The target was autophagy-related protein 8.

Target sequence: MRSAFKNEHSFEKRKAEAERIRQKYPDRIPVICEKADRTDIPTIDKKKYLVPSDLTVGQFVYVIRKRIKLAPEKAIFIFVDEVLPATAALMSAIYEEHKDEDGFLYVSYSGENTFGQL

Starting binder sequence: PPPDFEYISDEELKVYLPMYYLDLIYLAIARYYREAGDEEGLAAVTAFFESIARRKQAQVDEIRAR

Predicted structure:
Amino acid sequence: MRSAFKNEHSFEKRKAEAERIRQKYPDRIPVICEKADRTDIPTIDKKKYLVPSDLTVGQFVYVIRKRIKLAPEKAIFIFVDEVLPATAALMSAIYEEHKDEDGFLYVSYSGENTFGQL
Amino acid sequence: PPPDFEYISDEELKVYLPMYYLDLIYLAIARYYREAGDEEGLAAVTAFFESIARRKQAQVDEIRAR
């Protein structure tokens, strides 16, 4: 399903925002983090993140767990382009490979390890 | 910090990153005591790690309030 952030904001506005924030915070990665459809885990209240370029995927997931107050025994998965990235990968490397044309990196989180289904 | 962005500060991460590993250690030790049937040991280790987690969360809350 298409990102709610993309549905709410025009491409030109998203691109202008990403360019502006990258110029002001060049050592940060602008990330849109949204709950994947059909999952029971809590909805995050903020979608837009500035993450350090040297943060790993696993470390970012831990921050998300704390922000949604997910109990330690509950599973959470992060998807980029419908694929689970390696937890040791740097967010900066994910950004360069998977950034959207508007300049944001789009990630989804879910309580299930299969994107979109089964 | 920019409006409408959640800024993840380096100071905040210095607290969160060790907490991640402490959670993993706790789960392993708790499993050991649980499998051994040692309820007193399980309760003691749980209380110890909970006290650490509370102090670390208070540090994060303070950092975020600045």
């Amino acid at each position: 399903m298409r990102s709610a952030f993309k549905n709410e904001h025009s491409f030109e506005k998203r691109k202008a925002e990403a360019e502006r924030i990258r110029q002001k915070y060049p050592d940060r990665i602008p990330v849109i983090c949204e709950k994947a459809d059909r999952t029971d885990i809590p909805t995050i209240d903020k979608k837009k993140y500035l993450v350090p370029s040297d943060l790993t995927v696993g470390q970012f997931v831990y921050v998300i767990r704390k922000r949604i107050k997910l109990a330690p025994e509950k599973a959470i998965f992060i998807f980029v382009d419908e694929v689970l990235p390696a937890t040791a990968a740097l967010m900066s490397a994910i950004y360069e490979e998977h950034k959207d044309e508007d300049g944001f990196l789009y990630v989804s989180y879910s309580g299930e390890n299969t994107f979109g289904q089964l | 910090p920019p409006p409408d962005f959640e800024y993840i500060s380096d100071e905040e991460l210095k607290v969160y990153l060790p907490m991640y590993y402490l959670d993993l250690i706790y789960l392993a030790i708790a499993r050991y005591y649980r499998e051994a049937g040692d309820e007193e040991g399980l309760a003691a280790v749980t209380a110890f790690f909970e006290s650490i987690a509370r102090r670390k969360q208070a540090q994060v809350d303070e950092i975020r309030a600045r």

All structures and effects on binding described here were computed, and none was measured.

The first candidate carried E6A. Binder loop residue E6 formed backbone hydrogen bonds with target K48 and L50, lay against Y49 and R67, and made a salt bridge with R67. In silico, E6A left affinity about unchanged, and the starting design remained the reference, the best design so far and the basis for further mutations. Alanine kept the backbone bonds and touched target K46 and Y49, suggesting that the glutamate's salt bridge had brought little net benefit.

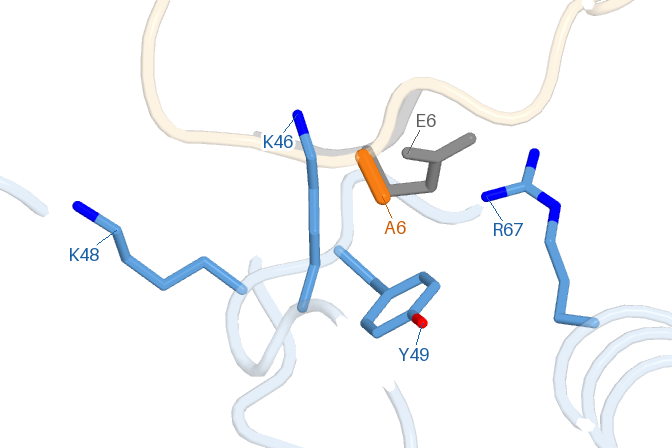
E6A, with the old side chain in gray, the new one in orange, and target K46, K48, Y49 and R67 in blue. Only one of the repeated predictions is pictured each time, with dashes for its possible hydrogen bonds; only those that persist from model to model count as bonds in the text.

E6D shortened the same side chain beside target Y49 and R67. Judged against the reference, it conferred greatly improved predicted binding and was carried forward. Aspartate kept the glutamate's contacts, the binder's P3 backbone gained a hydrogen bond to target K46, and binder I8 exchanged target V51 for P52. The shorter acid may have formed its salt bridge at a smaller cost in flexibility.

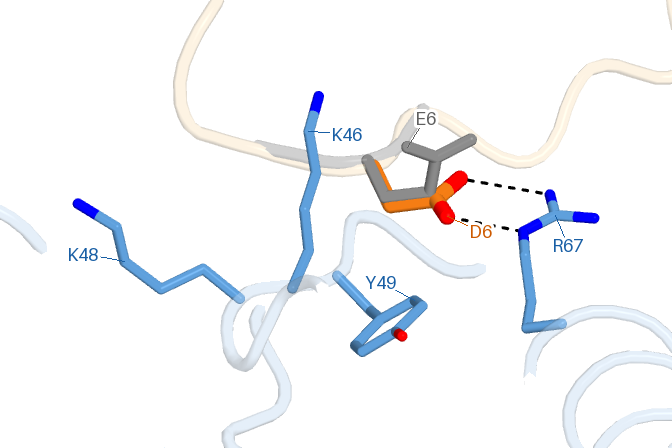
E6D beside target K46, K48, Y49 and R67.

The next candidate placed histidine where binder D6 paired with target R67. D6H: a much worse binder by prediction. Histidine hydrogen-bonded to target R67 and the K46 backbone, but the salt bridge disappeared and binder I8 lost contact with target P52 and F60. The bulkier, largely neutral ring probably disturbed the seating of the loop.

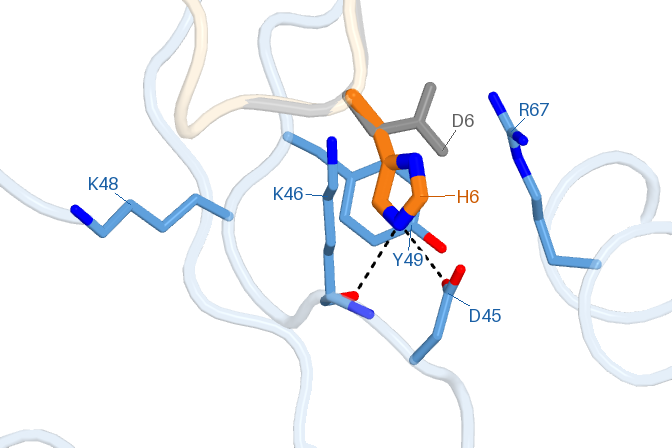
D6H with target D45, K46, K48, Y49 and R67.

L17Y/R64E altered both binder helices: L17, in the first, rested on target Q59, and R64, in the second, lay against the like-charged target R67. In silico, the pair sharply lowered affinity. The tyrosine reached target D54 and L55, hydrogen-bonding to D54, and the glutamate formed salt bridges with target K66 and R67. However, binder I8 lost its backbone bond to target L50. Disruption of the loop may have outweighed the gains, although neither mutation was tested alone.

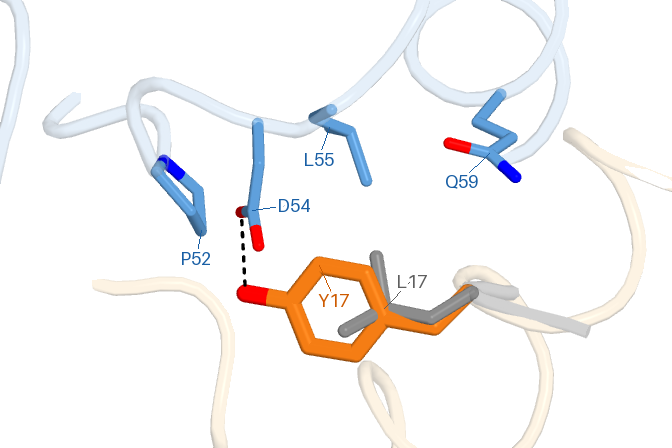
L17Y near target P52, D54, L55 and Q59, with the old binder laid onto the new pose.

Q57K changed a second-helix residue that only grazed target K66. Judged against the reference, it conferred essentially no change in predicted binding and was not retained. The lysine made no persistent target contact, consistent with a peripheral position.

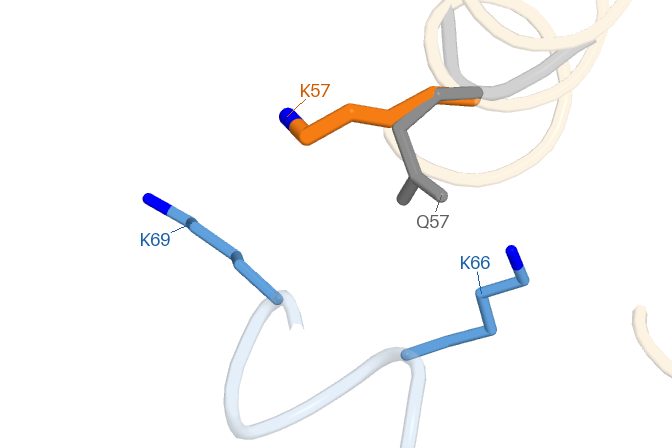
Q57K near target K66 and K69.

In the binder's first helix, E12 formed a salt bridge with target R67, and the next candidate shortened it to aspartate. E12D: a worse predicted binder. The bridge survived, but binder Y7 and I8 lost hydrogen bonds to target R28 and L50, respectively, and binder L13 left target P52. Reaching the arginine with a shorter acid may have pulled these neighbors out of place.

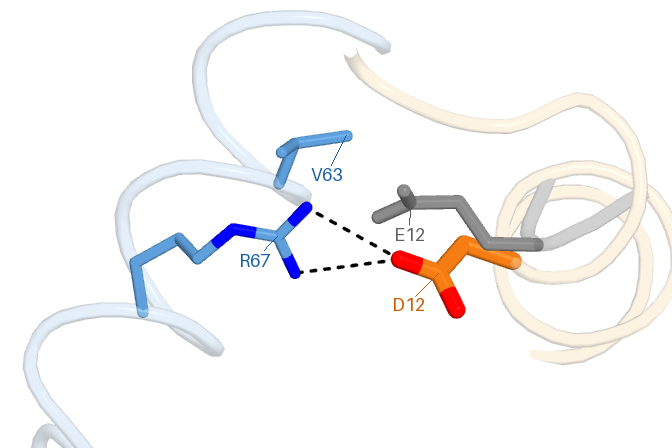
E12D with target V63 and R67.

E12I replaced the same partner of target R67 with a branched hydrophobic residue. In silico, it lowered affinity. Isoleucine found no lasting contact, and binder L13 again left target P52. Together with E12D, this suggested that the position needed both charge and reach.

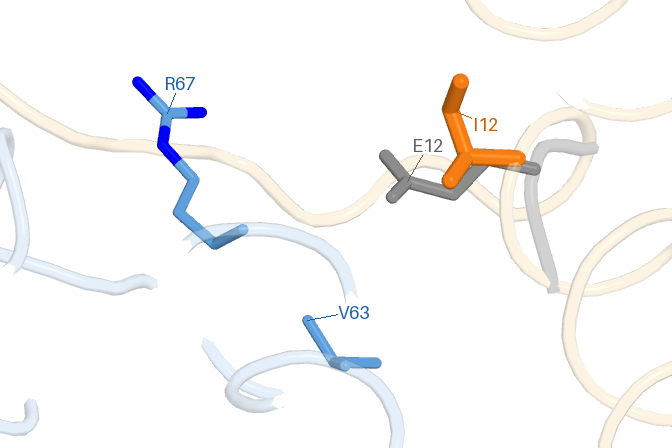
E12I with target V63 and R67.

Y7W/E12D combined the shorter acid with a mutation of binder loop residue Y7, which lay against target Y25, R28 and L50 and hydrogen-bonded to R28. Judged against the reference, the pair conferred greatly diminished predicted binding. Tryptophan kept the packing but not the hydrogen bond, and binder D10 lost its salt bridge to target R28. As E12D alone had been less damaging, tryptophan probably added to the penalty by weakening the polar contacts around that arginine.

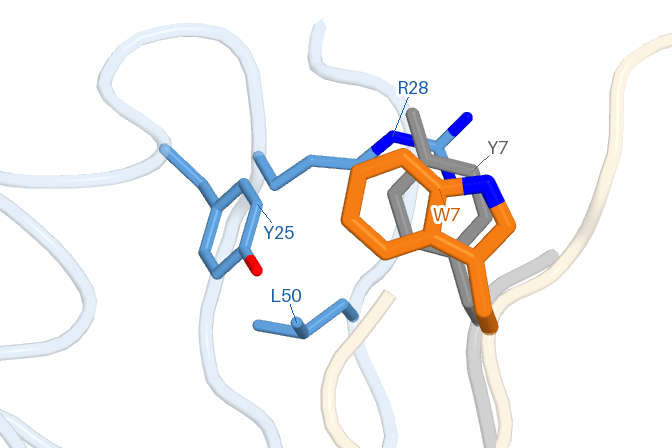
Y7W against target Y25, R28 and L50.

The next candidate put tryptophan at binder D6, beside target Y49 and R67, and aspartate at first-helix Y16, which rested on target Y62 and K66. D6W/Y16D: a far worse binder by prediction. The complex could not be modelled reliably, so no contacts were available to explain the result.

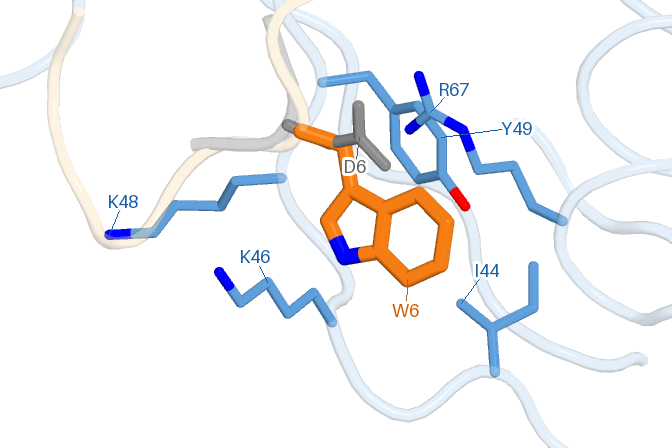
D6W with target I44, K46, K48, Y49 and R67.

Y7R placed a positive charge where the binder's tyrosine met target Y25, R28 and L50. In silico, it lowered affinity severely. No dependable binding geometry emerged, leaving repulsion from target R28 and loss of aromatic packing as plausible but unconfirmed causes.

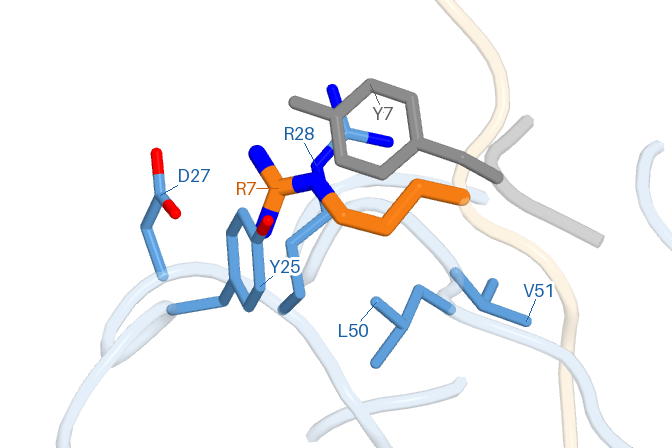
Y7R laid onto the earlier design's pose, with target Y25, D27, R28, L50 and V51.

I8W/Y16L enlarged binder loop residue I8, which nestled among target Y49, P52, F60 and V63, and removed the binder ring lying on target Y62 and K66. Judged against the reference, the pair conferred diminished predicted binding. Tryptophan touched target Y49, V63, I64 and R67 but lost P52, F60 and the backbone bond to L50, while leucine made only glancing contacts. An overfilled pocket, looser helix packing or both could have been responsible.

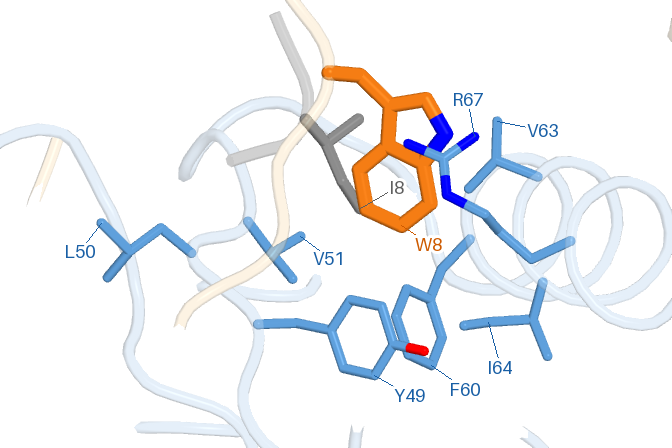
I8W among target Y49, L50, V51, F60, V63, I64 and R67.

Histidine was then substituted for binder E12, the helical salt-bridge partner of target R67. E12H: a much worse predicted binder. The ring scarcely reached the arginine, and binder I8 lost its backbone bond to target L50, again consistent with a need for a long acidic side chain.

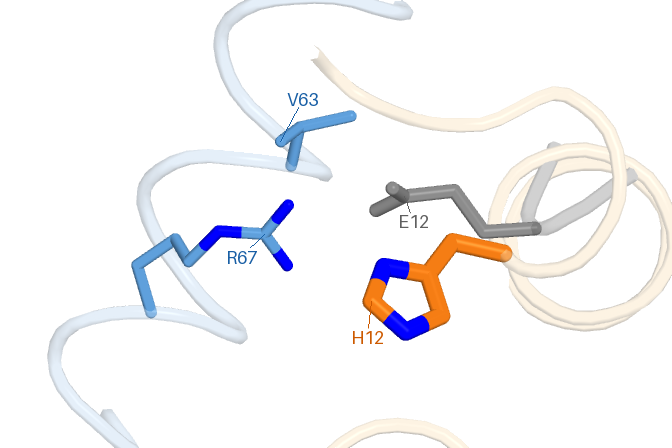
E12H with target V63 and R67.

D23H/E50R changed one residue in each binder helix. D23 touched target Y62 and P72, with a hydrogen bond to Y62 and a salt bridge to K66, whereas binder E50 had no stable target contact. In silico, the pair raised affinity, and this candidate became the reference. Histidine kept the packing without those polar bonds, arginine formed a salt bridge with target E73, and binder Y21 gained a hydrogen bond to target Q59. The new charge pair may have helped, but the two mutations were not separated.

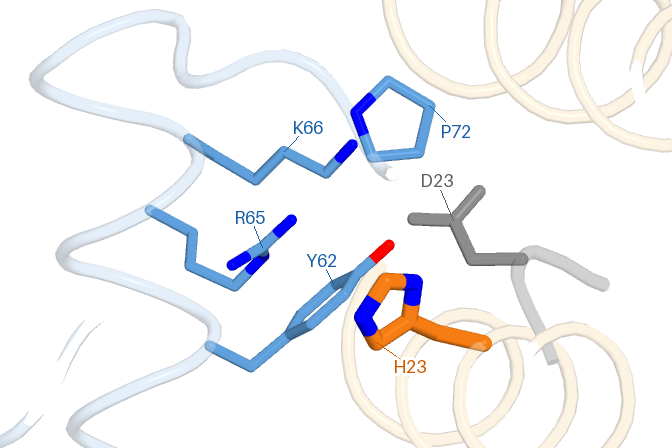
D23H beside target Y62, R65, K66 and P72.

D6F/Y26E replaced the binder aspartate paired with target R67 and a first-helix tyrosine that brushed target P72. Judged against the new reference, it conferred greatly diminished predicted binding. Phenylalanine lay against target I44, Y49 and R67, the glutamate had no steady partner, and binder I8 lost its backbone bond to target L50. A large ring may again have unsettled the loop, though Y26E could also have contributed.

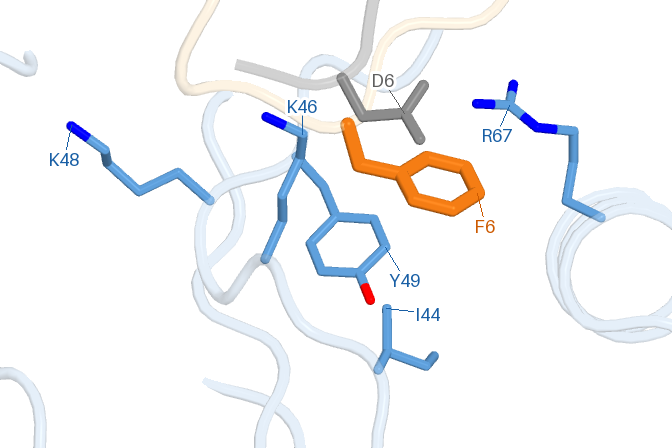
D6F with target I44, K46, K48, Y49 and R67.

The next candidate exchanged binder D6, beside target Y49 and R67, for the similarly branched but nonpolar leucine. D6L: a far worse binder by prediction. Leucine preserved the backbone bonds and local packing, but target R67 lost its salt bridges to binder positions 6 and 12, and binder I8 slipped from target Y49 and F60. Hydrophobic contact apparently could not substitute for the short acid.

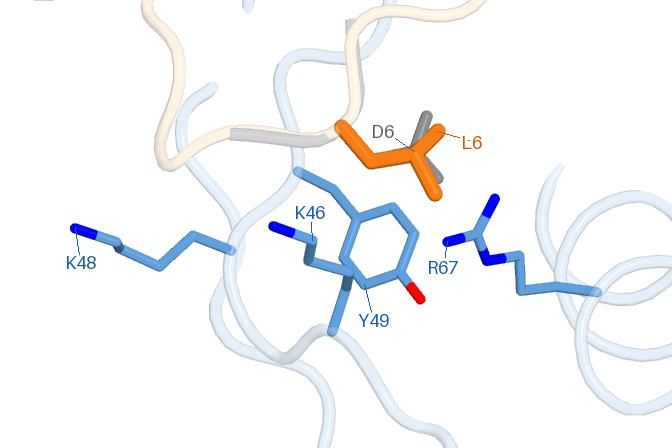
D6L with target K46, K48, Y49 and R67.

D6I/Y7Q changed adjacent binder loop residues, the first paired with target R67 and the second lying on target Y25, R28 and L50. In silico, the pair lowered affinity sharply. The binder could not be placed with confidence, so the cause remained uncertain, although the result resembled other replacements of D6 and Y7.

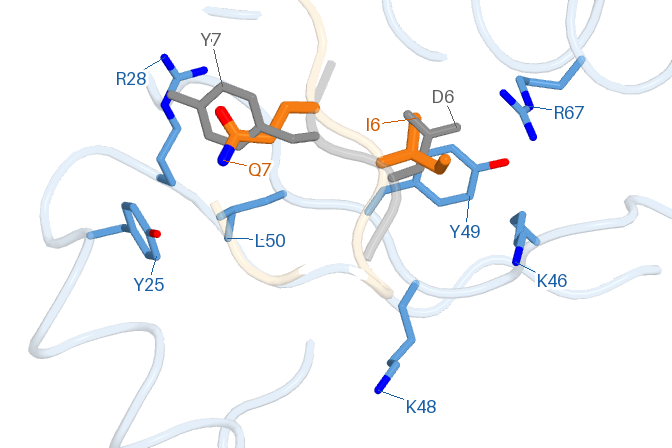
D6I/Y7Q with target Y25, R28, K46, K48, Y49, L50 and R67.

F49Y added a hydroxyl to a residue in the binder's second helix that had no persistent target contact. Judged against the reference, it conferred greatly improved predicted binding and was carried forward. The new tyrosine hydrogen-bonded to target Y62 and lay against P72, while binder H23 gained contact with target R65 and a hydrogen bond to the P72 backbone. The hydroxyl probably helped secure both helices on this patch.

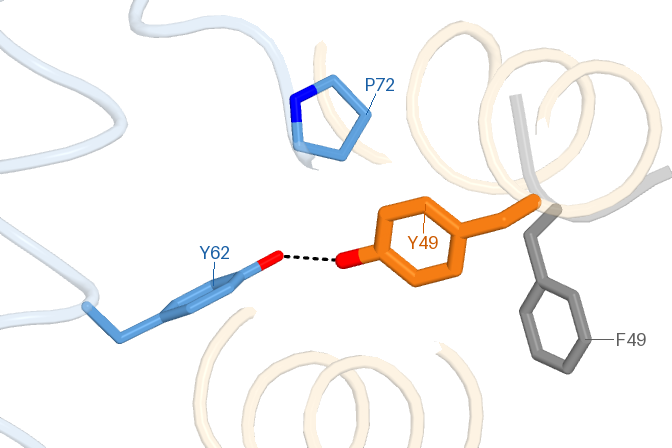
Binder F49Y beside target Y62 and P72.

Another candidate put isoleucine at binder L17, which rested on target Q59, and leucine at binder Y33, a first-helix residue without steady target contact. L17I/Y33L: no appreciable change in predicted binding, and the reference stood. Isoleucine still touched target Q59 and leucine gained no partner, suggesting that the interface was little disturbed.

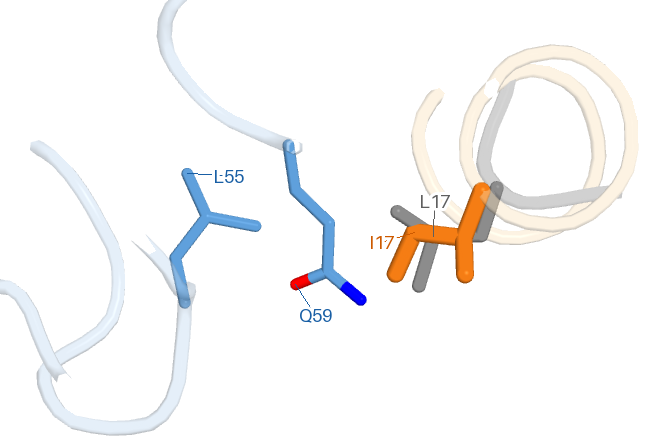
L17I near target L55 and Q59.

The best design overall carried E6D/D23H/F49Y/E50R. It was predicted to bind far better than the starting design, and its interface was modelled with confidence.

Final binder sequence: PPPDFDYISDEELKVYLPMYYLHLIYLAIARYYREAGDEEGLAAVTAFYRSIARRKQAQVDEIRAR

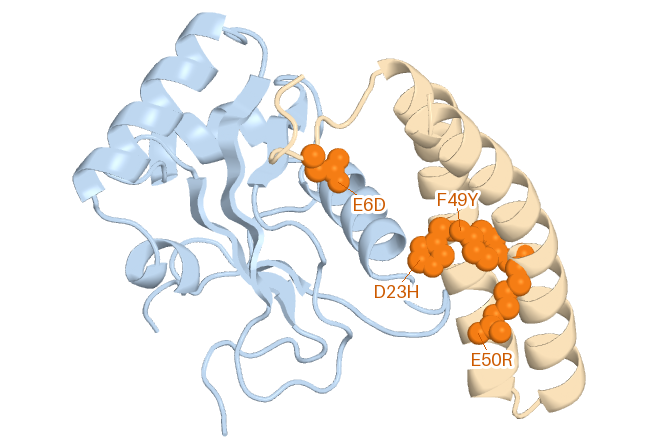
The final complex, with the target in pale blue, the binder in pale orange, and side chains that differ from the start as orange spheres.

The predictions favored a binder loop that paired its backbone with the target strand at K48 and L50. Within that loop, the aromatic F5, never varied, lay among target residues including I21, L50 and F104, and the compact hydrophobic I8 met target Y49, F60 and V63. Target R67 was best matched by a short acid at binder position 6 and a longer one at 12, and target R28 by tyrosine at binder position 7, supported by D10. Along the helices, binder Y16, M19 and Y20 covered target Y62. The predictions also favored a hydrogen-bonding tyrosine at binder position 49 and the binder pair H23 and R50, facing target Y62, P72 and E73. They disfavored bulky or nonpolar replacements for binder D6, shortening or neutralizing E12, replacing Y7, and gaining new contacts at the expense of the loop's backbone pairing.